Biochemist: The target is large ribosomal subunit protein uL23 from Thermus thermophilus: MKTAYDVILAPVLSEKAYAGFAEGKYTFWVHPKATKTEIKNAVETAFKVKVVKVNTLHVRGKKKRLGRYLGKRPDRKKAIVQVAPGQKIEALEGLI

The starting antibody Fv is: VH: QVQLVQSGAEVKKPGSSVKVSCKASGYRLAALRLHWVRQAPGQGLEWMGEIYLLLDAKDYNQRFKGRVTITADESTSTAYMELSSLRSEDTAVYYCARLAEFYSPEISIWGQGTLVTVSS VL: DIVMTQTPLSLSVTPGQPASISCRSSQSLDPDKDNLNLHWYLQKPGQSPQLLIYEISNRASGVPDRFSGSGSGTDFTLKISRVEAEDVGVYYCMQNLQSPYTFGQGTKLEIK

Where do they meet?

Structural biologist: Antibody residues carry HC or LC for heavy or light chain, unprefixed residues are the target's, and numbering is sequential along each chain. HC CDR-H1 and CDR-H2 cover Y5, the stretch from I8 to P11, and hydrophobic helix residues F47, A91, L92 and L95. CDR-H3 reaches W29 and P32, while the LC lies by K33, K64 and P74. All structures and binding effects here are computed and would need testing by experiment.

Biochemist: What does HC A30->K/Y52->F/S104->D do?

Structural biologist: It is predicted to improve binding and becomes the parent, the design that subsequent mutants build on and are compared with. HC K30 rests against L95, which alanine only grazed. HC F52 gives up a hydrogen bond to the L9 backbone but packs against Y5, L9 and P11, while HC 104 stays out of contact. Added nonpolar packing may explain the gain, though no single substitution can take the credit.

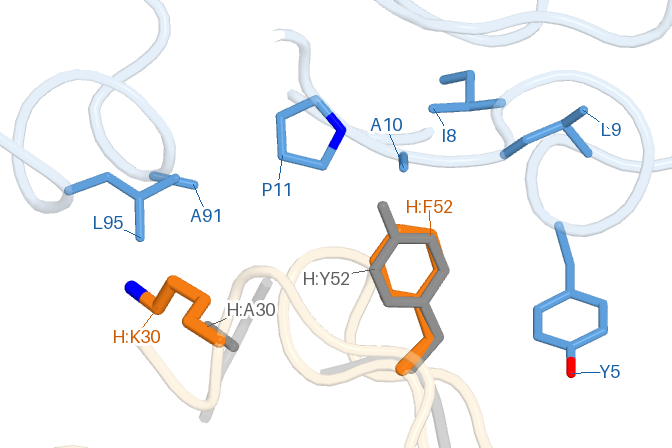
HC Y52->F/A30->K, with old side chains in gray, new ones in orange, and target residues including Y5, L9, P11 and L95 in blue. These views use one predicted model apiece and draw its polar contacts as dashes; the text counts only contacts that most of the models share.

Biochemist: And HC F102->Y/LC N35->L?

Structural biologist: This mutant is expected to be a stronger binder, and both substitutions are kept. The HC 102 ring retains L9, P32 and R76, leaves P74, and now hydrogen-bonds to the backbone of D75 and K77. LC L35 meets P32, where asparagine had no stable contact. Either the added hydroxyl or the nonpolar leucine could be responsible.

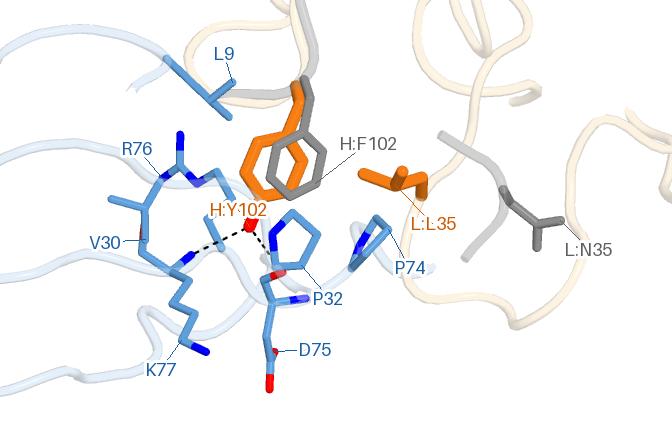
HC F102->Y/LC N35->L with target L9, P32, D75, R76 and K77.

Biochemist: What about HC Y102->L?

Structural biologist: It is predicted to be neutral, so the parent stays. Leucine lies against L9 and H31, giving up P32, R76 and the backbone hydrogen bonds. Those bonds therefore look dispensable, although new contacts elsewhere may compensate.

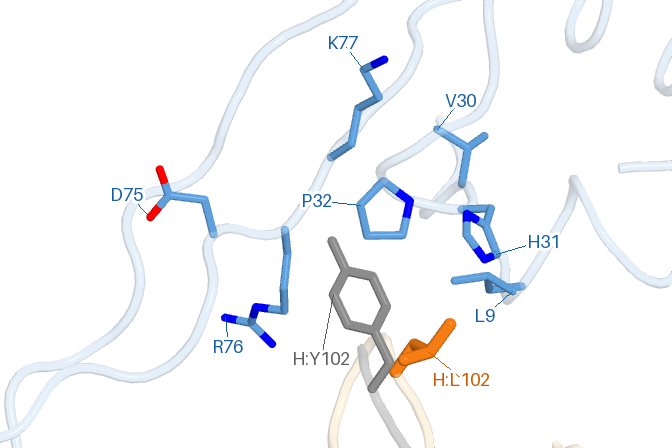
HC Y102->L with target L9, H31, P32, D75 and K77.

Biochemist: How does HC L54->F/K58->T fare?

Structural biologist: It is predicted to impair binding slightly and is dropped. HC L54 sits among P11, F47, A91 and L92, and phenylalanine also reaches F28 and L95. HC 58 has no lasting contact either way. The salt bridge from LC E55 to R73 is lost, so perhaps the larger ring shifts the antibody's fit.

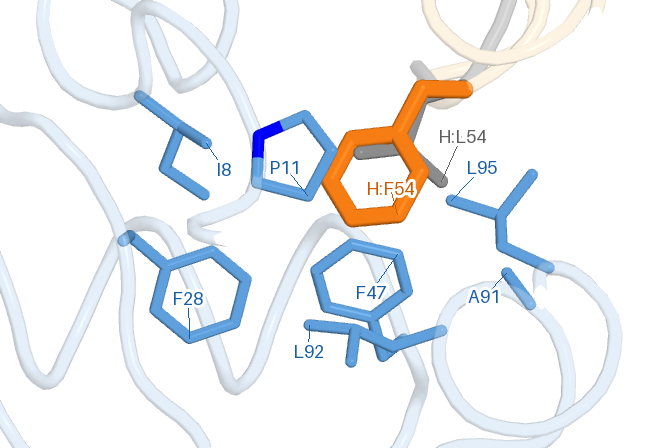
HC L54->F with target P11, F28, F47, A91, L92 and L95.

Biochemist: What happens with HC L32->Y?

Structural biologist: The substitution is predicted to stabilize the complex and is carried forward. Leucine made no consistent contact, whereas tyrosine lies against A10. A ring may fit better beside this strand or support its own loop, even though neighboring HC R33 loses some contact with Y5 and L9.

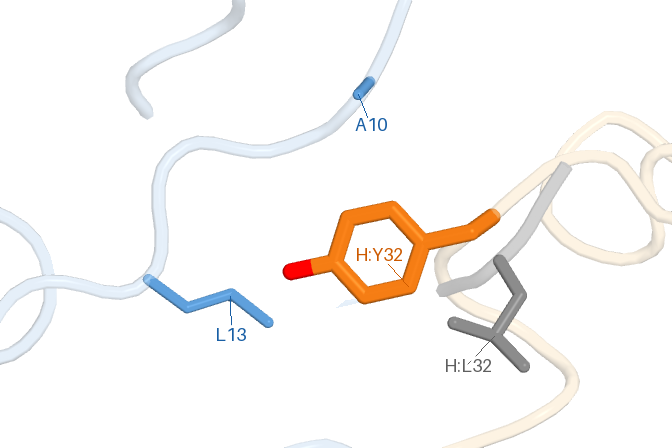
HC L32->Y with target A10 and L13.

Biochemist: And HC Y103->R/LC N58->W?

Structural biologist: Predicted binding is about the same, and neither is kept. Arginine leaves the tyrosine's site on L9, A10 and W29 for P32, P74 and R76, and hydrogen-bonds to the D75 backbone. LC W58 spreads over K72, R73 and P74, where asparagine only brushed K72. These gains may offset the vacated site.

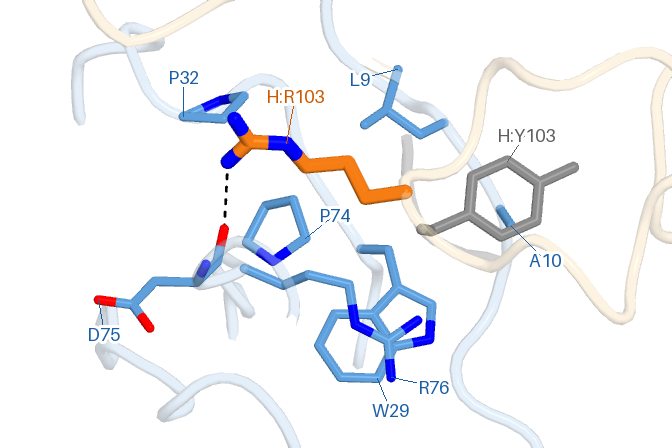
HC Y103->R with target L9, A10, W29, P32, P74 and R76.

Biochemist: What does HC A100->P do?

Structural biologist: It is predicted to be beneficial and joins the parent. Neither residue steadily touches the target, while nearby HC Y102 gains H31 and loses its bond to D75. The contacts don't explain the gain. Proline restricts the backbone, so it may hold CDR-H3 in a suitable shape.

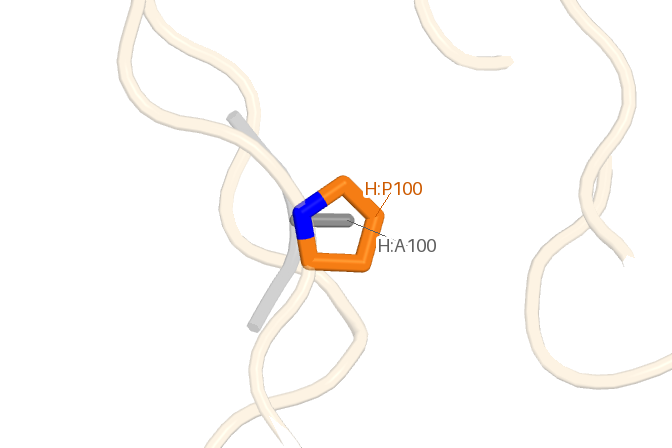
HC A100->P, with no target residue near enough to be drawn.

Biochemist: How about LC L36->N?

Structural biologist: No real change in binding is expected, so leucine stays. It only skims P74, and asparagine loses even that, suggesting that this contact contributes little.

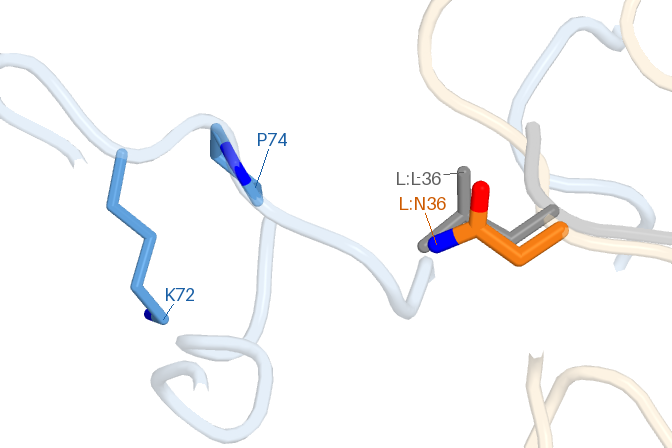
LC L36->N with target K72 and P74.

Biochemist: And HC F52->W/LC L36->I?

Structural biologist: The pair is predicted to destabilize the complex and is set aside. Tryptophan keeps Y5 and L9 and adds I8 and A10, while LC I36 settles on P74. However, HC K30 loses its packing with A91, HC A31 with P11, and HC E50 with Y5. The bulky indole may displace its neighbors, though its effect isn't isolated.

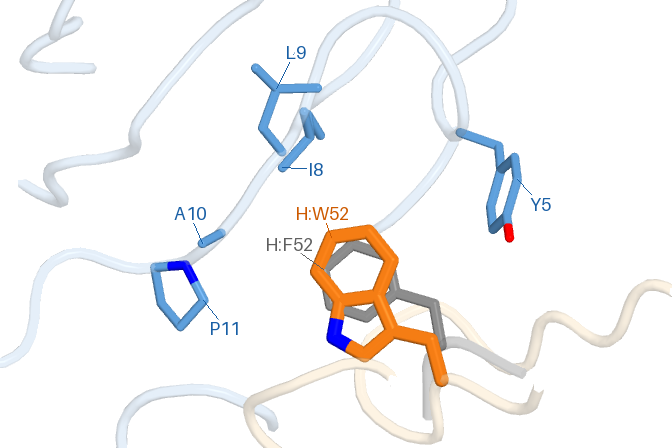
HC F52->W with target Y5, I8, L9, A10 and P11.

Biochemist: What comes of HC A31->Q?

Structural biologist: This mutant is expected to be a weaker binder, so alanine remains. Glutamine extends beyond P11 to L13 and L95, but HC F52 comes off Y5 and HC Y102 off L9. A longer, polar side chain probably suits this nonpolar spot less well than a methyl group.

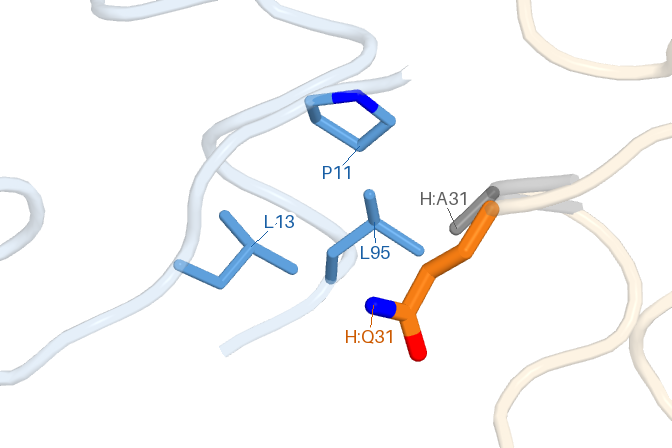
HC A31->Q with target P11, L13 and L95.

Biochemist: What about HC Y102->T?

Structural biologist: It is predicted to be neutral and is not adopted. Tyrosine covers L9, H31 and P32, whereas threonine scarcely reaches L9 and R76. Together with the leucine mutant, this suggests that HC 102 does not need a ring.

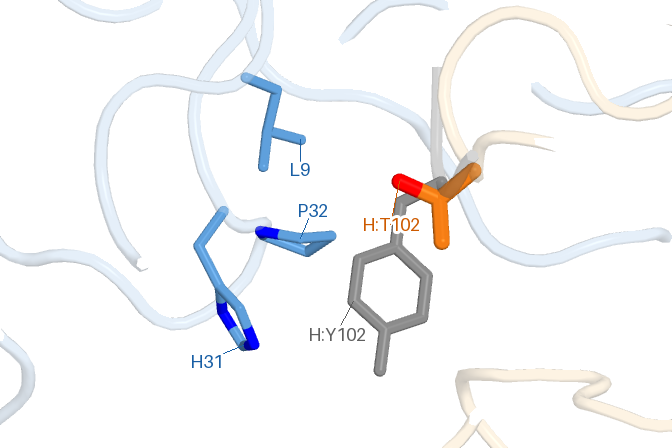
HC Y102->T with target L9, H31 and P32.

Biochemist: And HC Y32->H?

Structural biologist: Binding is predicted to hold steady, and the parent is unchanged. Histidine touches A10 much more lightly than tyrosine does. The advantage over leucine may thus owe more to having a flat ring here than to close contact with A10.

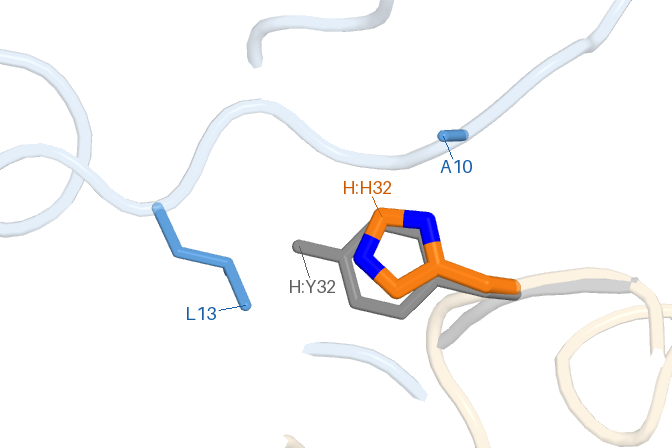
HC Y32->H with target A10 and L13.

Biochemist: How does HC R28->I/R33->V compare?

Structural biologist: It is expected to bind about as well as the parent, which stays. HC R28 hydrogen-bonds to the backbone of G94 and L95, and HC R33 to that of Y5, I8 and L9. The nonpolar replacements lose all these bonds. HC E50 gains a salt bridge with K2, but the contacts don't fully explain why the loss is tolerated.

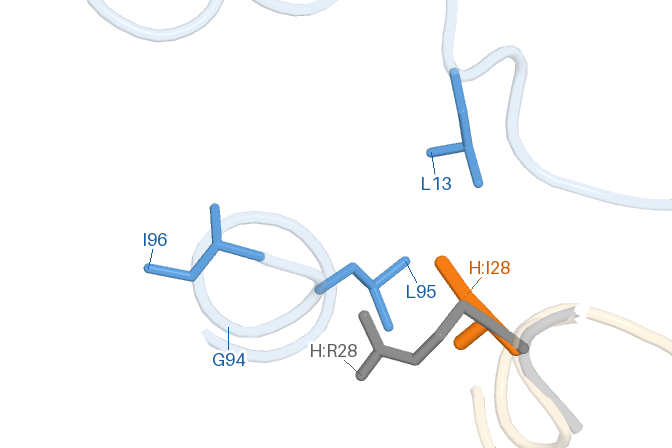
HC R28->I with target L13, G94, L95 and I96.

Biochemist: What does HC D59->I/Y103->M do?

Structural biologist: It is predicted to be strongly deleterious and is discarded. HC 59 touches Y5 before and after. Methionine keeps A10 and W29 but loses L9, while HC A31 and HC Y32 part from P11 and A10. A flexible chain may be a poor substitute for the broad ring on these strands, though either substitution could contribute.

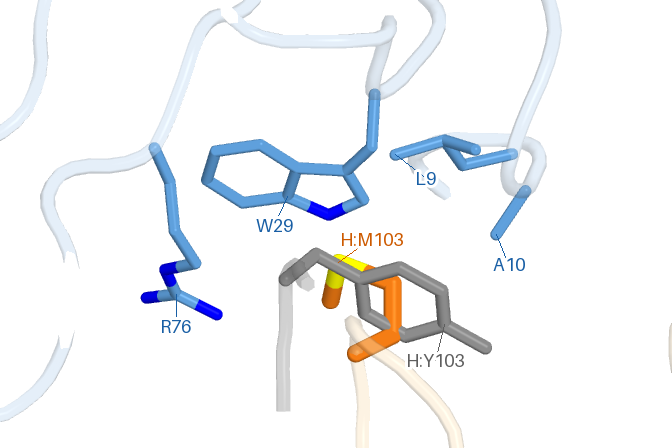
HC Y103->M with target L9, A10, W29 and R76.

Biochemist: And HC A57->L?

Structural biologist: The predicted effect is neutral, so alanine is retained. Both residues lean on Y5, but with leucine present, HC F52 and HC L55 lose that ring. The added bulk seems merely to redistribute the packing.

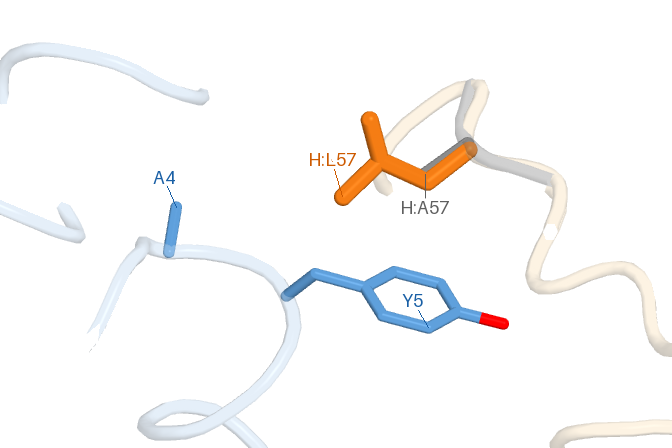
HC A57->L with target A4 and Y5.

Biochemist: What about HC K30->L/HC D59->V/LC S61->Y?

Structural biologist: Predicted binding hardly moves, and none is kept. Leucine contacts A91 and L95 as lysine did, suggesting that lysine serves through its hydrocarbon stem. HC V59 still meets Y5, and LC Y61 loses serine's faint contact with K64. Tolerance of valine at HC 59 hints that methionine was the costlier half of HC D59->I/Y103->M, without proving it.

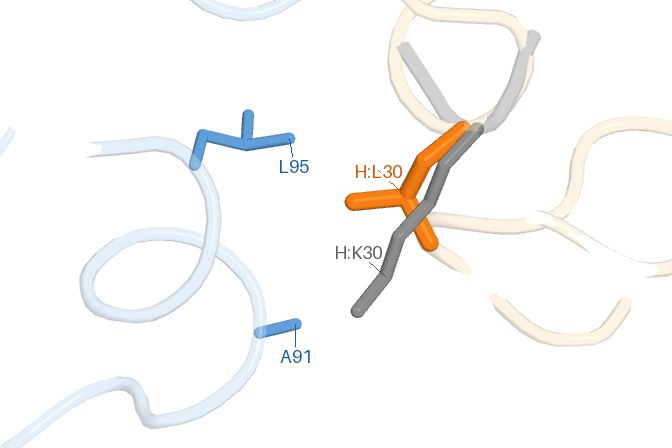
HC K30->L with target A91 and L95.

Biochemist: And LC D34->Y/N96->S?

Structural biologist: The pair is predicted to be neutral, leaving the parent in place. LC 34 trades its salt bridge with K33 for packing against P74, and LC D32 takes over that bridge, which may cancel the loss. LC 96 has no regular target contact in either form.

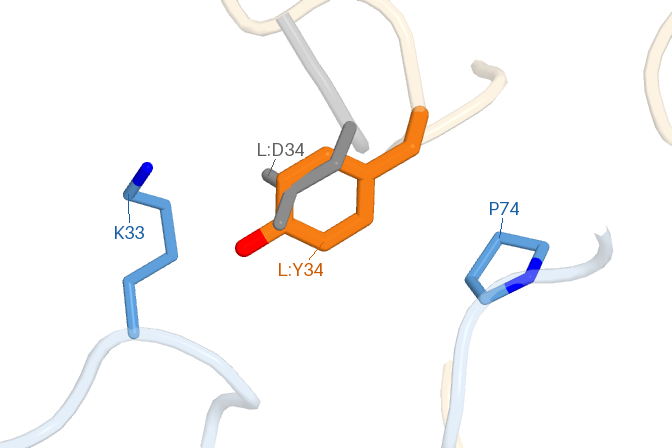
LC D34->Y with target K33 and P74.

Biochemist: Which design is best overall?

Structural biologist: The one carrying HC A30->K/L32->Y/Y52->F/A100->P/F102->Y/S104->D and LC N35->L, which is expected to be a far stronger binder than the start and has a confidently predicted interface. Its sequence is: VH: QVQLVQSGAEVKKPGSSVKVSCKASGYRLKAYRLHWVRQAPGQGLEWMGEIFLLLDAKDYNQRFKGRVTITADESTSTAYMELSSLRSEDTAVYYCARLPEYYDPEISIWGQGTLVTVSS VL: DIVMTQTPLSLSVTPGQPASISCRSSQSLDPDKDLLNLHWYLQKPGQSPQLLIYEISNRASGVPDRFSGSGSGTDFTLKISRVEAEDVGVYYCMQNLQSPYTFGQGTKLEIK

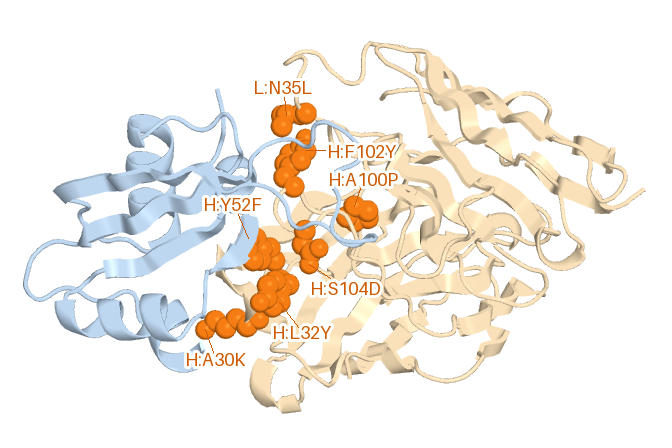
The whole final complex, with the target in pale blue, the binder in pale orange, and side chains that differ from the start as orange spheres.

Biochemist: So what does this target want from a binder?

Structural biologist: The predictions favor well-fitted, largely nonpolar packing around Y5 and L9 to P11. That means phenylalanine at HC 52, a small residue at HC 31, a ring at HC 32, and tyrosine at HC 103 reaching W29. Leucines at HC 54 and HC 55 cover the F47 patch, a long aliphatic stretch at HC 30 meets A91 and L95, and proline at HC 100 probably shapes the loop. At the edge, LC L35 covers P32, and acidic LC residues pair with K33 and R73. Several of these preferences rest only on combined substitutions or modelled contacts.

HC 102 accepts varied side chains, and the arginines at HC 28 and HC 33 appear replaceable. The predictions disfavor glutamine at HC 31 and, less certainly, larger rings at HC 52 or HC 54 and methionine at HC 103. Avoid bulk that wins contacts for one residue at the expense of its neighbors.